The target is a bacterial MarR family EPS-associated transcriptional regulator.

Target sequence: MSPTQREFVKYKVLKAIEHNPNASQRELAKNLGVSLGSVNYCVKALVEKGFIKVENFIKSDNKKSYSYFITPRGVVEKGEITAQFLKTKMAEYDLLKAEISALKAEVADQTSAQD

Starting nanobody, numbered sequentially along the chain: QVQLVESGGGLVQPGGSLRLSCVASGFSFSDDPLIIMGWFRQAPGKEREGLSRILASGDGSTSYSDSVKGRFTISRDNAKNTVYLQMNSLKPEDTAVYYCARWTLADIDDPDKDYWGQGTQVTVSS

The two are predicted to dock like this:
Amino acid sequence: MSPTQREFVKYKVLKAIEHNPNASQRELAKNLGVSLGSVNYCVKALVEKGFIKVENFIKSDNKKSYSYFITPRGVVEKGEITAQFLKTKMAEYDLLKAEISALKAEVADQTSAQD
Amino acid sequence: QVQLVESGGGLVQPGGSLRLSCVASGFSFSDDPLIIMGWFRQAPGKEREGLSRILASGDGSTSYSDSVKGRFTISRDNAKNTVYLQMNSLKPEDTAVYYCARWTLADIDDPDKDYWGQGTQVTVSS
Repeated sequence: MSPTQREFVKYKVLKAIEHNPNASQRELAKNLGVSLGSVNYCVKALVEKGFIKVENFIKSDNKKSYSYFITPRGVVEKGEITAQFLKTKMAEYDLLKAEISALKAEVADQTSAQD
Repeated sequence: QVQLVESGGGLVQPGGSLRLSCVASGFSFSDDPLIIMGWFRQAPGKEREGLSRILASGDGSTSYSDSVKGRFTISRDNAKNTVYLQMNSLKPEDTAVYYCARWTLADIDDPDKDYWGQGTQVTVSS
């Protein structure tokens, strides 16, 4: 089960494309720590849904180049994913905060005379 | 397997026009929105140079090198699995072997995943 994990990859890919629209999929995979196949699947899905477009261009006669850019629909989708990602991260923070509080209480009990 | 077959080359006088075709087999342009088709050329003693590219499906975004912009037009016919290069206002400097190529954005930096046609000779001579 990983609808949330698929959304994390989508979010990370969209963010990475905004920062470097000329990045290759291999660079994206390396930088995000995910497989090339995961990046490729994600980019294909984003293009098919109209959330990003590929602009194809030649900067050098001997080199292949391209760039990605986010469409207006993609901007709305990115906003929705960002909100979901924030919600997930806040839940993880709350869990960690609760774990730390429990450990602090345990340490305090161990050192006190049991008031 | 993937094959690309160019045609339409020949001898033409300066100022003339030619239309090259590249028929693709072993895949469909609609199989993958990230397939790119392109035209390259190689003149004797020179490195191969990229001329034009088109996304094989989707909105068909195109790109041209400065050396041919305004004179050459890339297009596609997805029903025939074919890309074209319309070459107008030809100059002796356009004399070269012209190649059709296919690659994908996933493998853009892996030349072993590029596919090339056999080439077609274009000669521009008075």

All structures here were modelled, so every effect on binding is a prediction, not a measurement.

## Mutant 1

First up was R53I/T104D/A106K/I108A, predicted to bind more tightly than the starting nanobody. In CDR2, I53 still lay against target N56, F57 and I58, but lost the arginine's hydrogen bonds to the target backbone. In CDR3, K106 reached beyond target N40 to Q25 and L36, D104 grazed N40, and the smaller A108 kept target Y66 while giving up K64. Binder G50 also gained a backbone hydrogen bond to target N62. The lysine's longer reach may have helped, though no replacement was isolated. This mutant became the template.

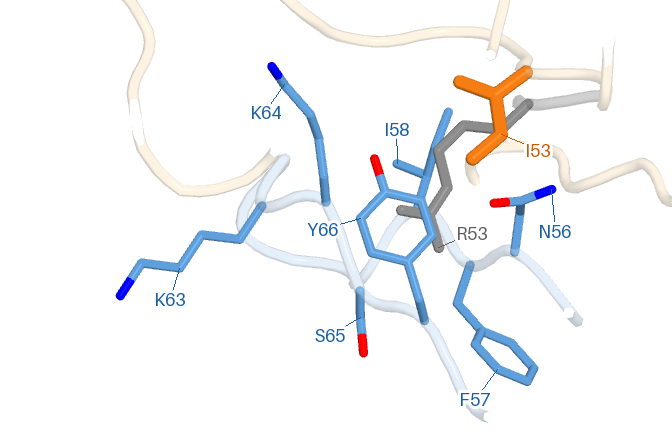
R53I near target N56, F57 and I58, with the old side chain in gray, the new one in orange and target residues in blue. Each close-up shows one of several predicted models, with close polar atoms joined by dashes; a bond that most other predictions lack is treated as absent in the text.

## Mutant 2

Due to D109W, the predicted interaction was severely undermined. In the template, CDR3 residue D109 formed a salt bridge with target R26, whereas the mutant could not be placed reliably. Tryptophan removed the charge and added a bulky ring, and either could have been responsible. The template stayed as it was.

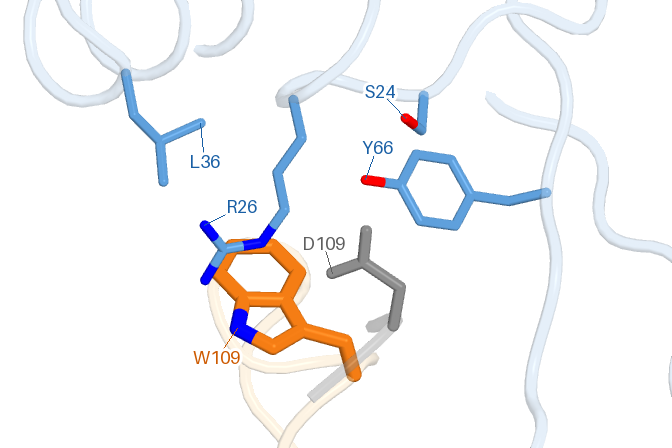
D109W with target S24, R26, L36 and Y66.

## Mutant 3

The S28T/D109T mutant was a keeper, predicted to bind better than the template, which it replaced. Position 28 in CDR1 made no stable contact before or after. T109 gave up the salt bridge to target R26 and only brushed S24 and Y66. In the binder's framework, F40 settled against target K64, E49 hydrogen-bonded to target N62, and G50 now bonded to N62 backbone to backbone. The charge at 109 thus looked dispensable, suggesting that bulk had been the tryptophan's problem.

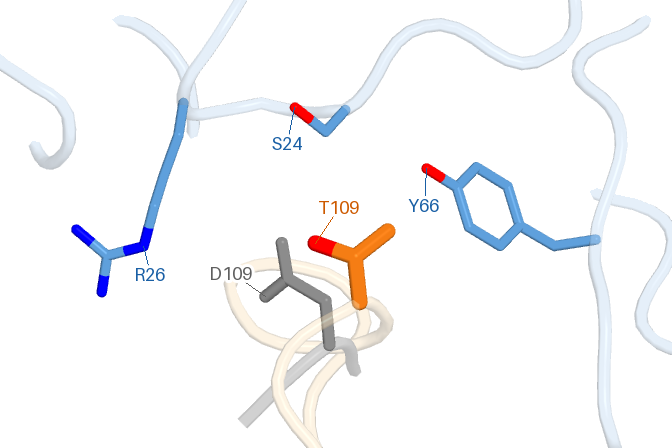
D109T beside target S24, R26 and Y66.

## Mutant 4

With L55I/D107L, affinity was predicted to fall sharply, and the template was retained. L55 in CDR2 had only skimmed target N56, but D107 in CDR3 supplied the remaining salt bridge to target R26. No convincing complex emerged. Leucine cannot pair with arginine's charge, which makes D107L the likelier cause, although the two replacements were not separated.

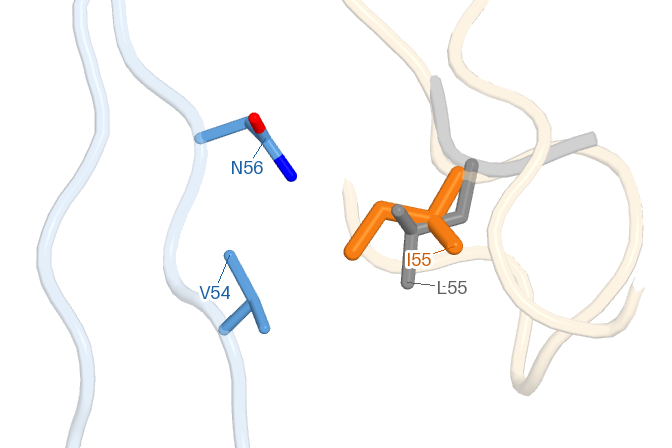
L55I near target V54 and N56, with the mutant overlaid on the template's pose.

## Mutant 5

For the binder carrying I53R/K106P/A108I/T109D, modelled association was strongly disfavored relative to the template. Three replacements restored starting residues, leaving P106 as the only newcomer. Proline removed the long side chain that had rested on target L36 and N40, and it may have distorted CDR3 by restricting the backbone. Without a dependable pose, that remained a guess. None of the four was kept.

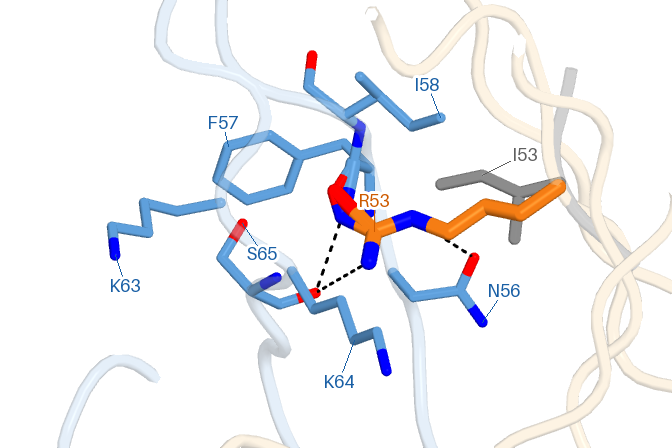
I53R with target N56, F57, I58 and K64.

## Mutant 6

Binding-wise, L34W/I53W/D107W/A108E was predicted to be badly impaired, and it was discarded. In the template, L34 of CDR1 sat against target V43 and K44, I53 against N56 through I58, and A108 against Y66, while D107 paired with target R26. The mutant had no well-defined binding mode. Three tryptophans could have crowded these sites, and the acid at 107 was gone too, so no single cause stood out.

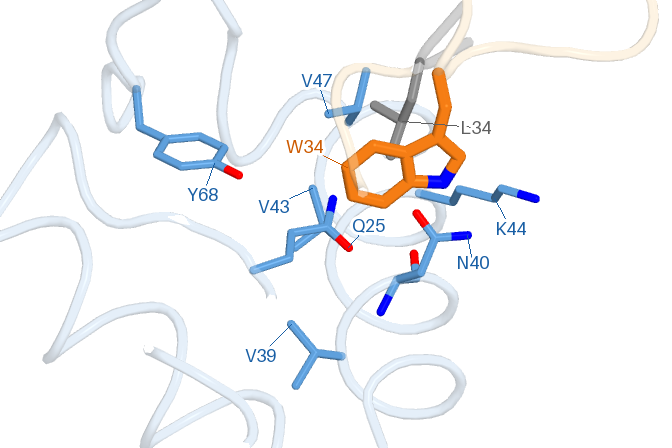
L34W overlaid on the template's pose, near target N40, V43, K44 and V47.

## Mutant 7

Next came D32Q/I53L/D107E, predicted to be tighter than the template. Q32 in CDR1 lost the aspartate's salt bridge to target K44 and found no lasting contact. L53 kept target N56, F57 and I58 and added K64, while E107 preserved the bridge to target R26 with a longer side chain. Binder S63 also gained packing and a hydrogen bond with target N56. Leucine branches farther from the backbone than isoleucine and may have fitted this strand better, but the gain belonged to all three together. They formed the new template.

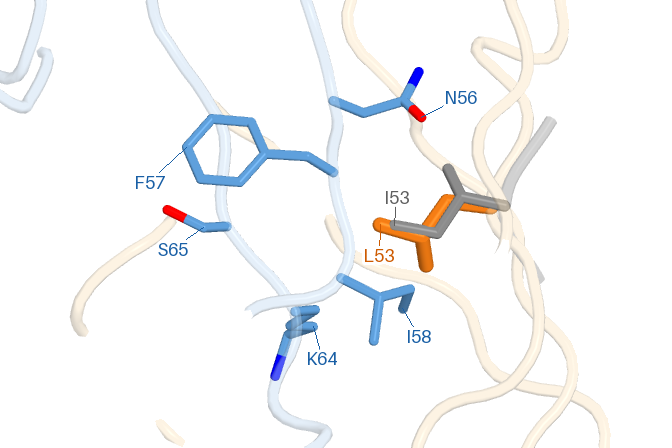
I53L against target N56, F57, I58, K64 and S65.

## Mutant 8

As a result of L34F/L53R/L105D/T109I, the computed interaction was greatly weakened, and the template stood. The nanobody adopted a different pose. F34 lost target V43 and K44, D105 lost the leucine's contacts with target V54 and Y66, R53 merely grazed target V76, and I109 lay against target K49. Putting charges at two hydrophobic packing positions plausibly cost the original binding mode.

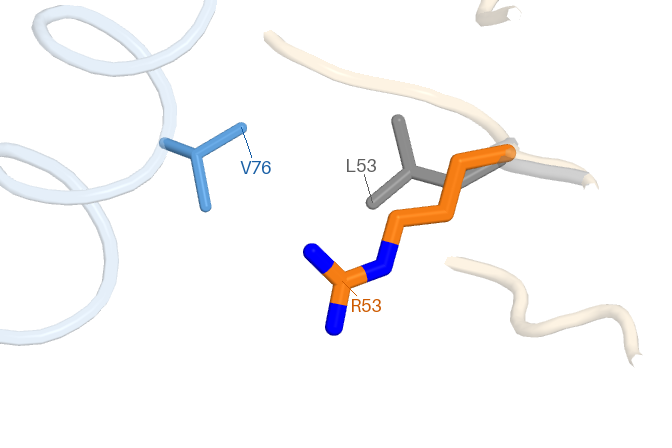
L53R near target V76, with the template binder overlaid on the mutant's pose.

## Mutant 9

The L34V/L105W/E107Y mutant was one to drop, with far worse predicted binding than the template. Valine shortened the side chain facing target V43 and K44, tryptophan enlarged the one facing V54 and Y66, and tyrosine removed the charge that paired with R26. Any of these could have mattered, and the modelled complex was too uncertain to distinguish them.

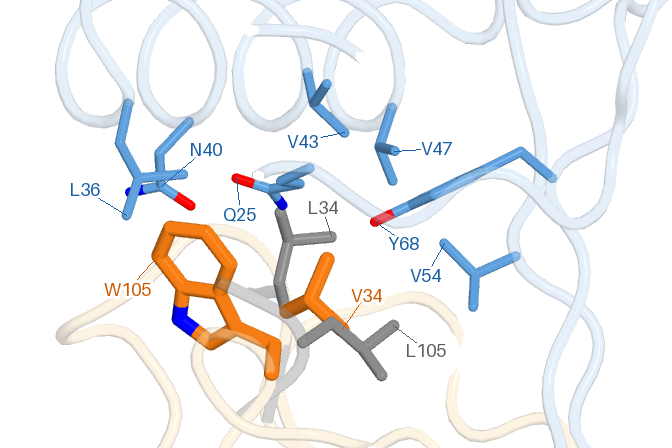
L105W and L34V overlaid on the template's pose, among target residues including V43, V47, V54 and Y68.

## Mutant 10

With I36L/D59R/S61T/T62Q, affinity was expected to decrease steeply, so the template was unchanged. Binder I36 and T62 had made only glancing contacts. In CDR2, however, D59 had formed a salt bridge with target K53, and S61 a backbone hydrogen bond with target N56. Arginine at 59 could have repelled that lysine, and a branched residue at 61 could have disturbed the loop, though there was no trustworthy pose to check.

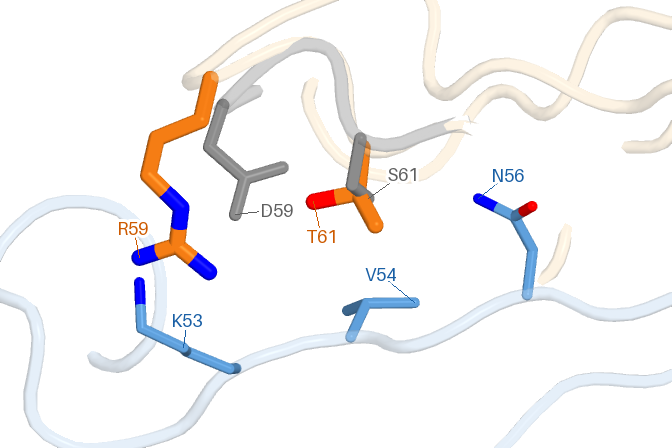
S61T and D59R superimposed on the template's pose, with target K53, V54 and N56.

## Mutant 11

For the binder carrying T62S, predicted association was favored over the template, and the replacement was carried forward. Position 62 touched target N56 only lightly in both designs, so its own contacts did not explain the gain. Its CDR2 neighbor S61, however, acquired a hydrogen bond to target E55. Removing threonine's methyl group may have let the loop settle more comfortably along the target strand.

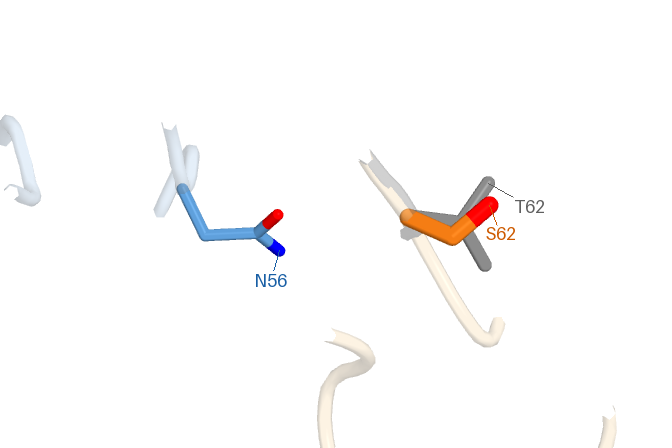
T62S next to target N56.

## Mutant 12

In terms of predicted binding, L53Q/S61Y was heavily impaired and was not adopted. Glutamine put a polar amide where leucine had nestled against target N56, I58 and K64. Tyrosine put a large ring in place of the serine that bonded to target E55 and N56. Both could have spoiled the fit along this strand, and the mutant's position on the target was left unresolved.

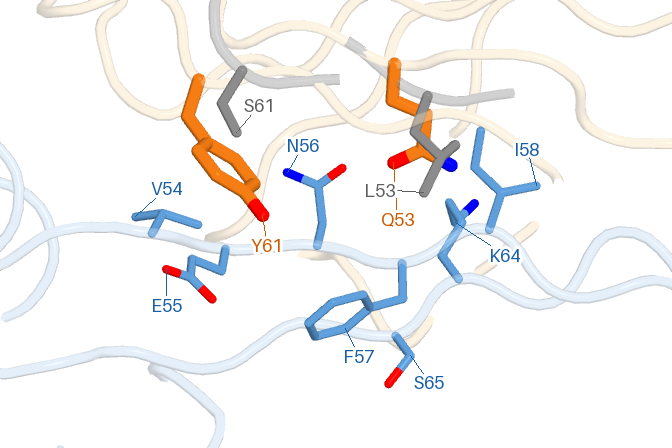
L53Q and S61Y with target E55, N56, F57, I58 and K64.

## Mutant 13

Then came P33N/W103E/E107Q, predicted to be far looser than the template. P33 in CDR1 had rested on the target helix at K44, V47 and E48, and W103 in CDR3 had covered target K64, S65 and Y66. The replacements removed both rings and neutralized the partner of target R26. No credible pose was found, perhaps because three separate patches were disturbed at once. The template stayed.

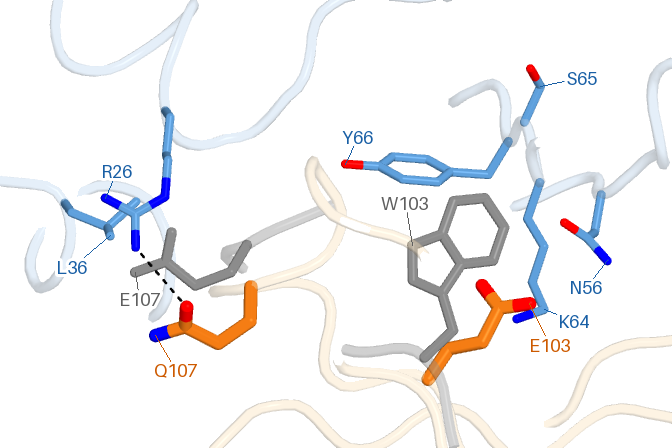
W103E and E107Q with target R26, K64, S65 and Y66.

## Mutant 14

Due to L53R alone, the modelled interaction was severely undermined, and leucine was retained. L53 had lain against target N56, I58 and K64, whereas the mutant could not be positioned with confidence. Arginine had been accommodated here in the starting design, even bonding to the target backbone. Its cost therefore seemed to depend on context: the revised interface may have left less room for a long, positive side chain near target K64.

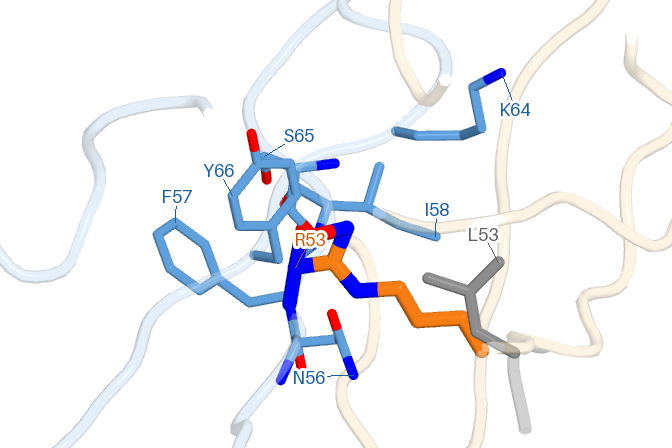
L53R near target N56, F57, I58, K64 and S65.

## Mutant 15

The S61T mutant was another to drop, predicted to bind much worse than the template. S61 had hydrogen-bonded to target E55 and, through its backbone, to target N56. Threonine kept the hydroxyl, yet no reliable complex resulted. Its extra methyl may have crowded the strand or shifted the backbone geometry that those bonds needed. The same replacement could have contributed to the result for mutant 10.

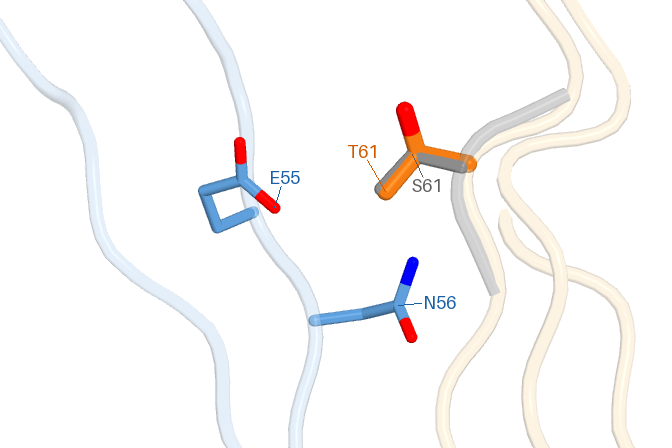
S61T overlaid on the template's pose, beside target E55 and N56.

## Mutant 16

With S61T/E107D, affinity was predicted to drop far below the template's, and neither replacement was kept. The pose was again uncertain. Aspartate at 107 had paired with target R26 in earlier templates, while S61T had been damaging by itself. The simplest reading was that the shorter acid did not make up for disruption at target E55 and N56.

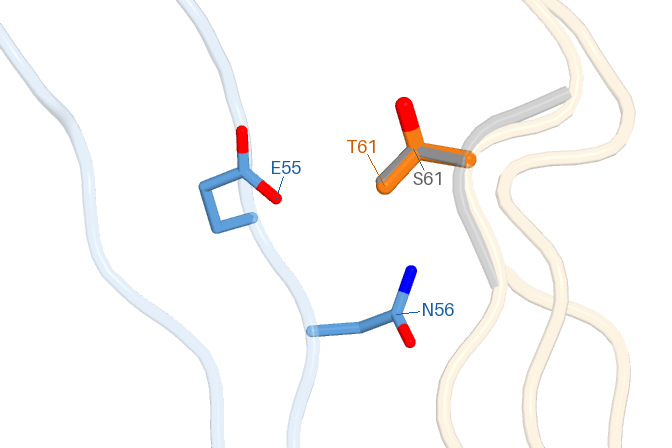
S61T from the double mutant, superimposed on the template's pose near target E55 and N56.

## Mutant 17

For the binder carrying L53W/L105I, computed association was strongly disfavored, leaving the template in place. Tryptophan may have been too large for the site formed by target N56, I58 and K64. Isoleucine kept position 105 hydrophobic but changed the shape presented to target Y66 and Y68. No clear binding mode emerged, and the two effects could not be separated.

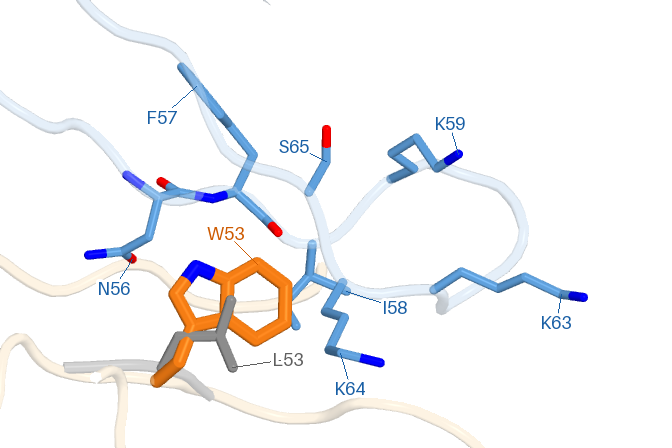
L53W overlaid on the template's pose, near target N56, F57, I58 and K64.

## Mutant 18

Binding-wise, L105F was predicted to be greatly impaired relative to the template and was set aside. L105 had fitted against target Y66 and Y68. Although phenylalanine can stack with tyrosines, this mutant gave no dependable pose. The site apparently needed leucine's size and shape as well as its hydrophobicity.

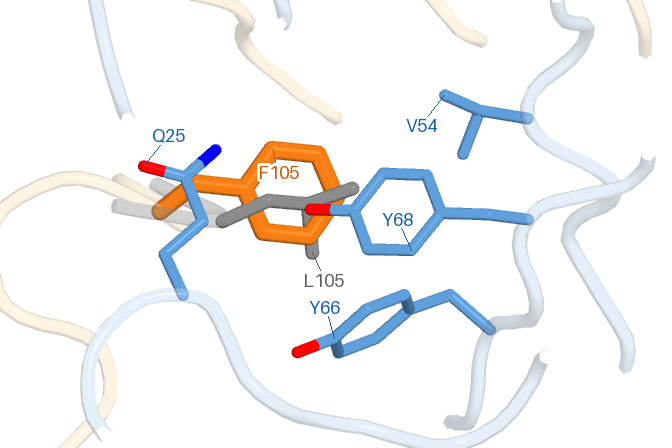
L105F with target Q25, V54, Y66 and Y68.

## The overall best design

Mutant 11 was the best overall, with far better predicted binding than the starting nanobody. Relative to the start, it carried S28T/D32Q/R53L/T62S/T104D/A106K/D107E/I108A/D109T.

Final sequence: QVQLVESGGGLVQPGGSLRLSCVASGFTFSDQPLIIMGWFRQAPGKEREGLSLILASGDGSSSYSDSVKGRFTISRDNAKNTVYLQMNSLKPEDTAVYYCARWDLKEATDPDKDYWGQGTQVTVSS

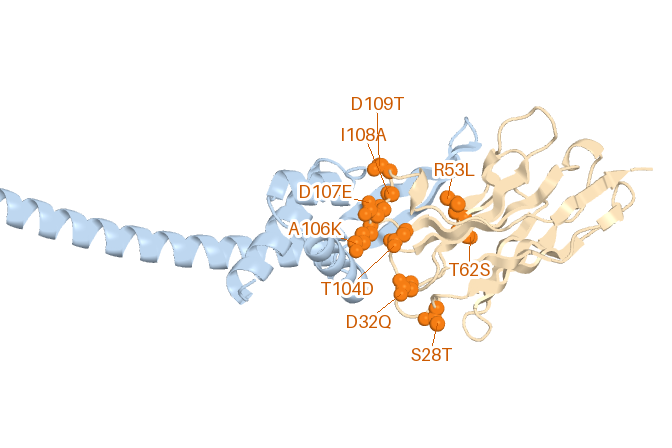
The whole final complex, with the target in pale blue, the binder in pale orange and side chains that differ from the start as orange spheres.

The predictions favored a close fit along the target strand from K53 to I58. On the binder, that meant leucine at 53, an acid at 59 facing target K53, and small serines at 61 to 63, with S61 and S63 supplying hydrogen bonds. Framework residues F40, E49 and G50 extended this surface to target K64 and N62.

In CDR3, the favored arrangement placed W103, L105 and a small A108 around target Y66, with K106 lying along target L36 and N40. Acids at 107 and 114 paired with target R26 and K64, respectively. In CDR1, P33 and L34 covered the target helix from V43 to E48. Support for many of these choices came only from contacts or combined replacements, and the salt bridges from binder 32 and 109 could be given up.

The clearest things to avoid, each predicted to be very costly alone, were threonine at 61, phenylalanine at 105, tryptophan at 109 and, in the final interface, arginine at 53. Every mutant lacking an acid at 107 also fared poorly, though always alongside other replacements.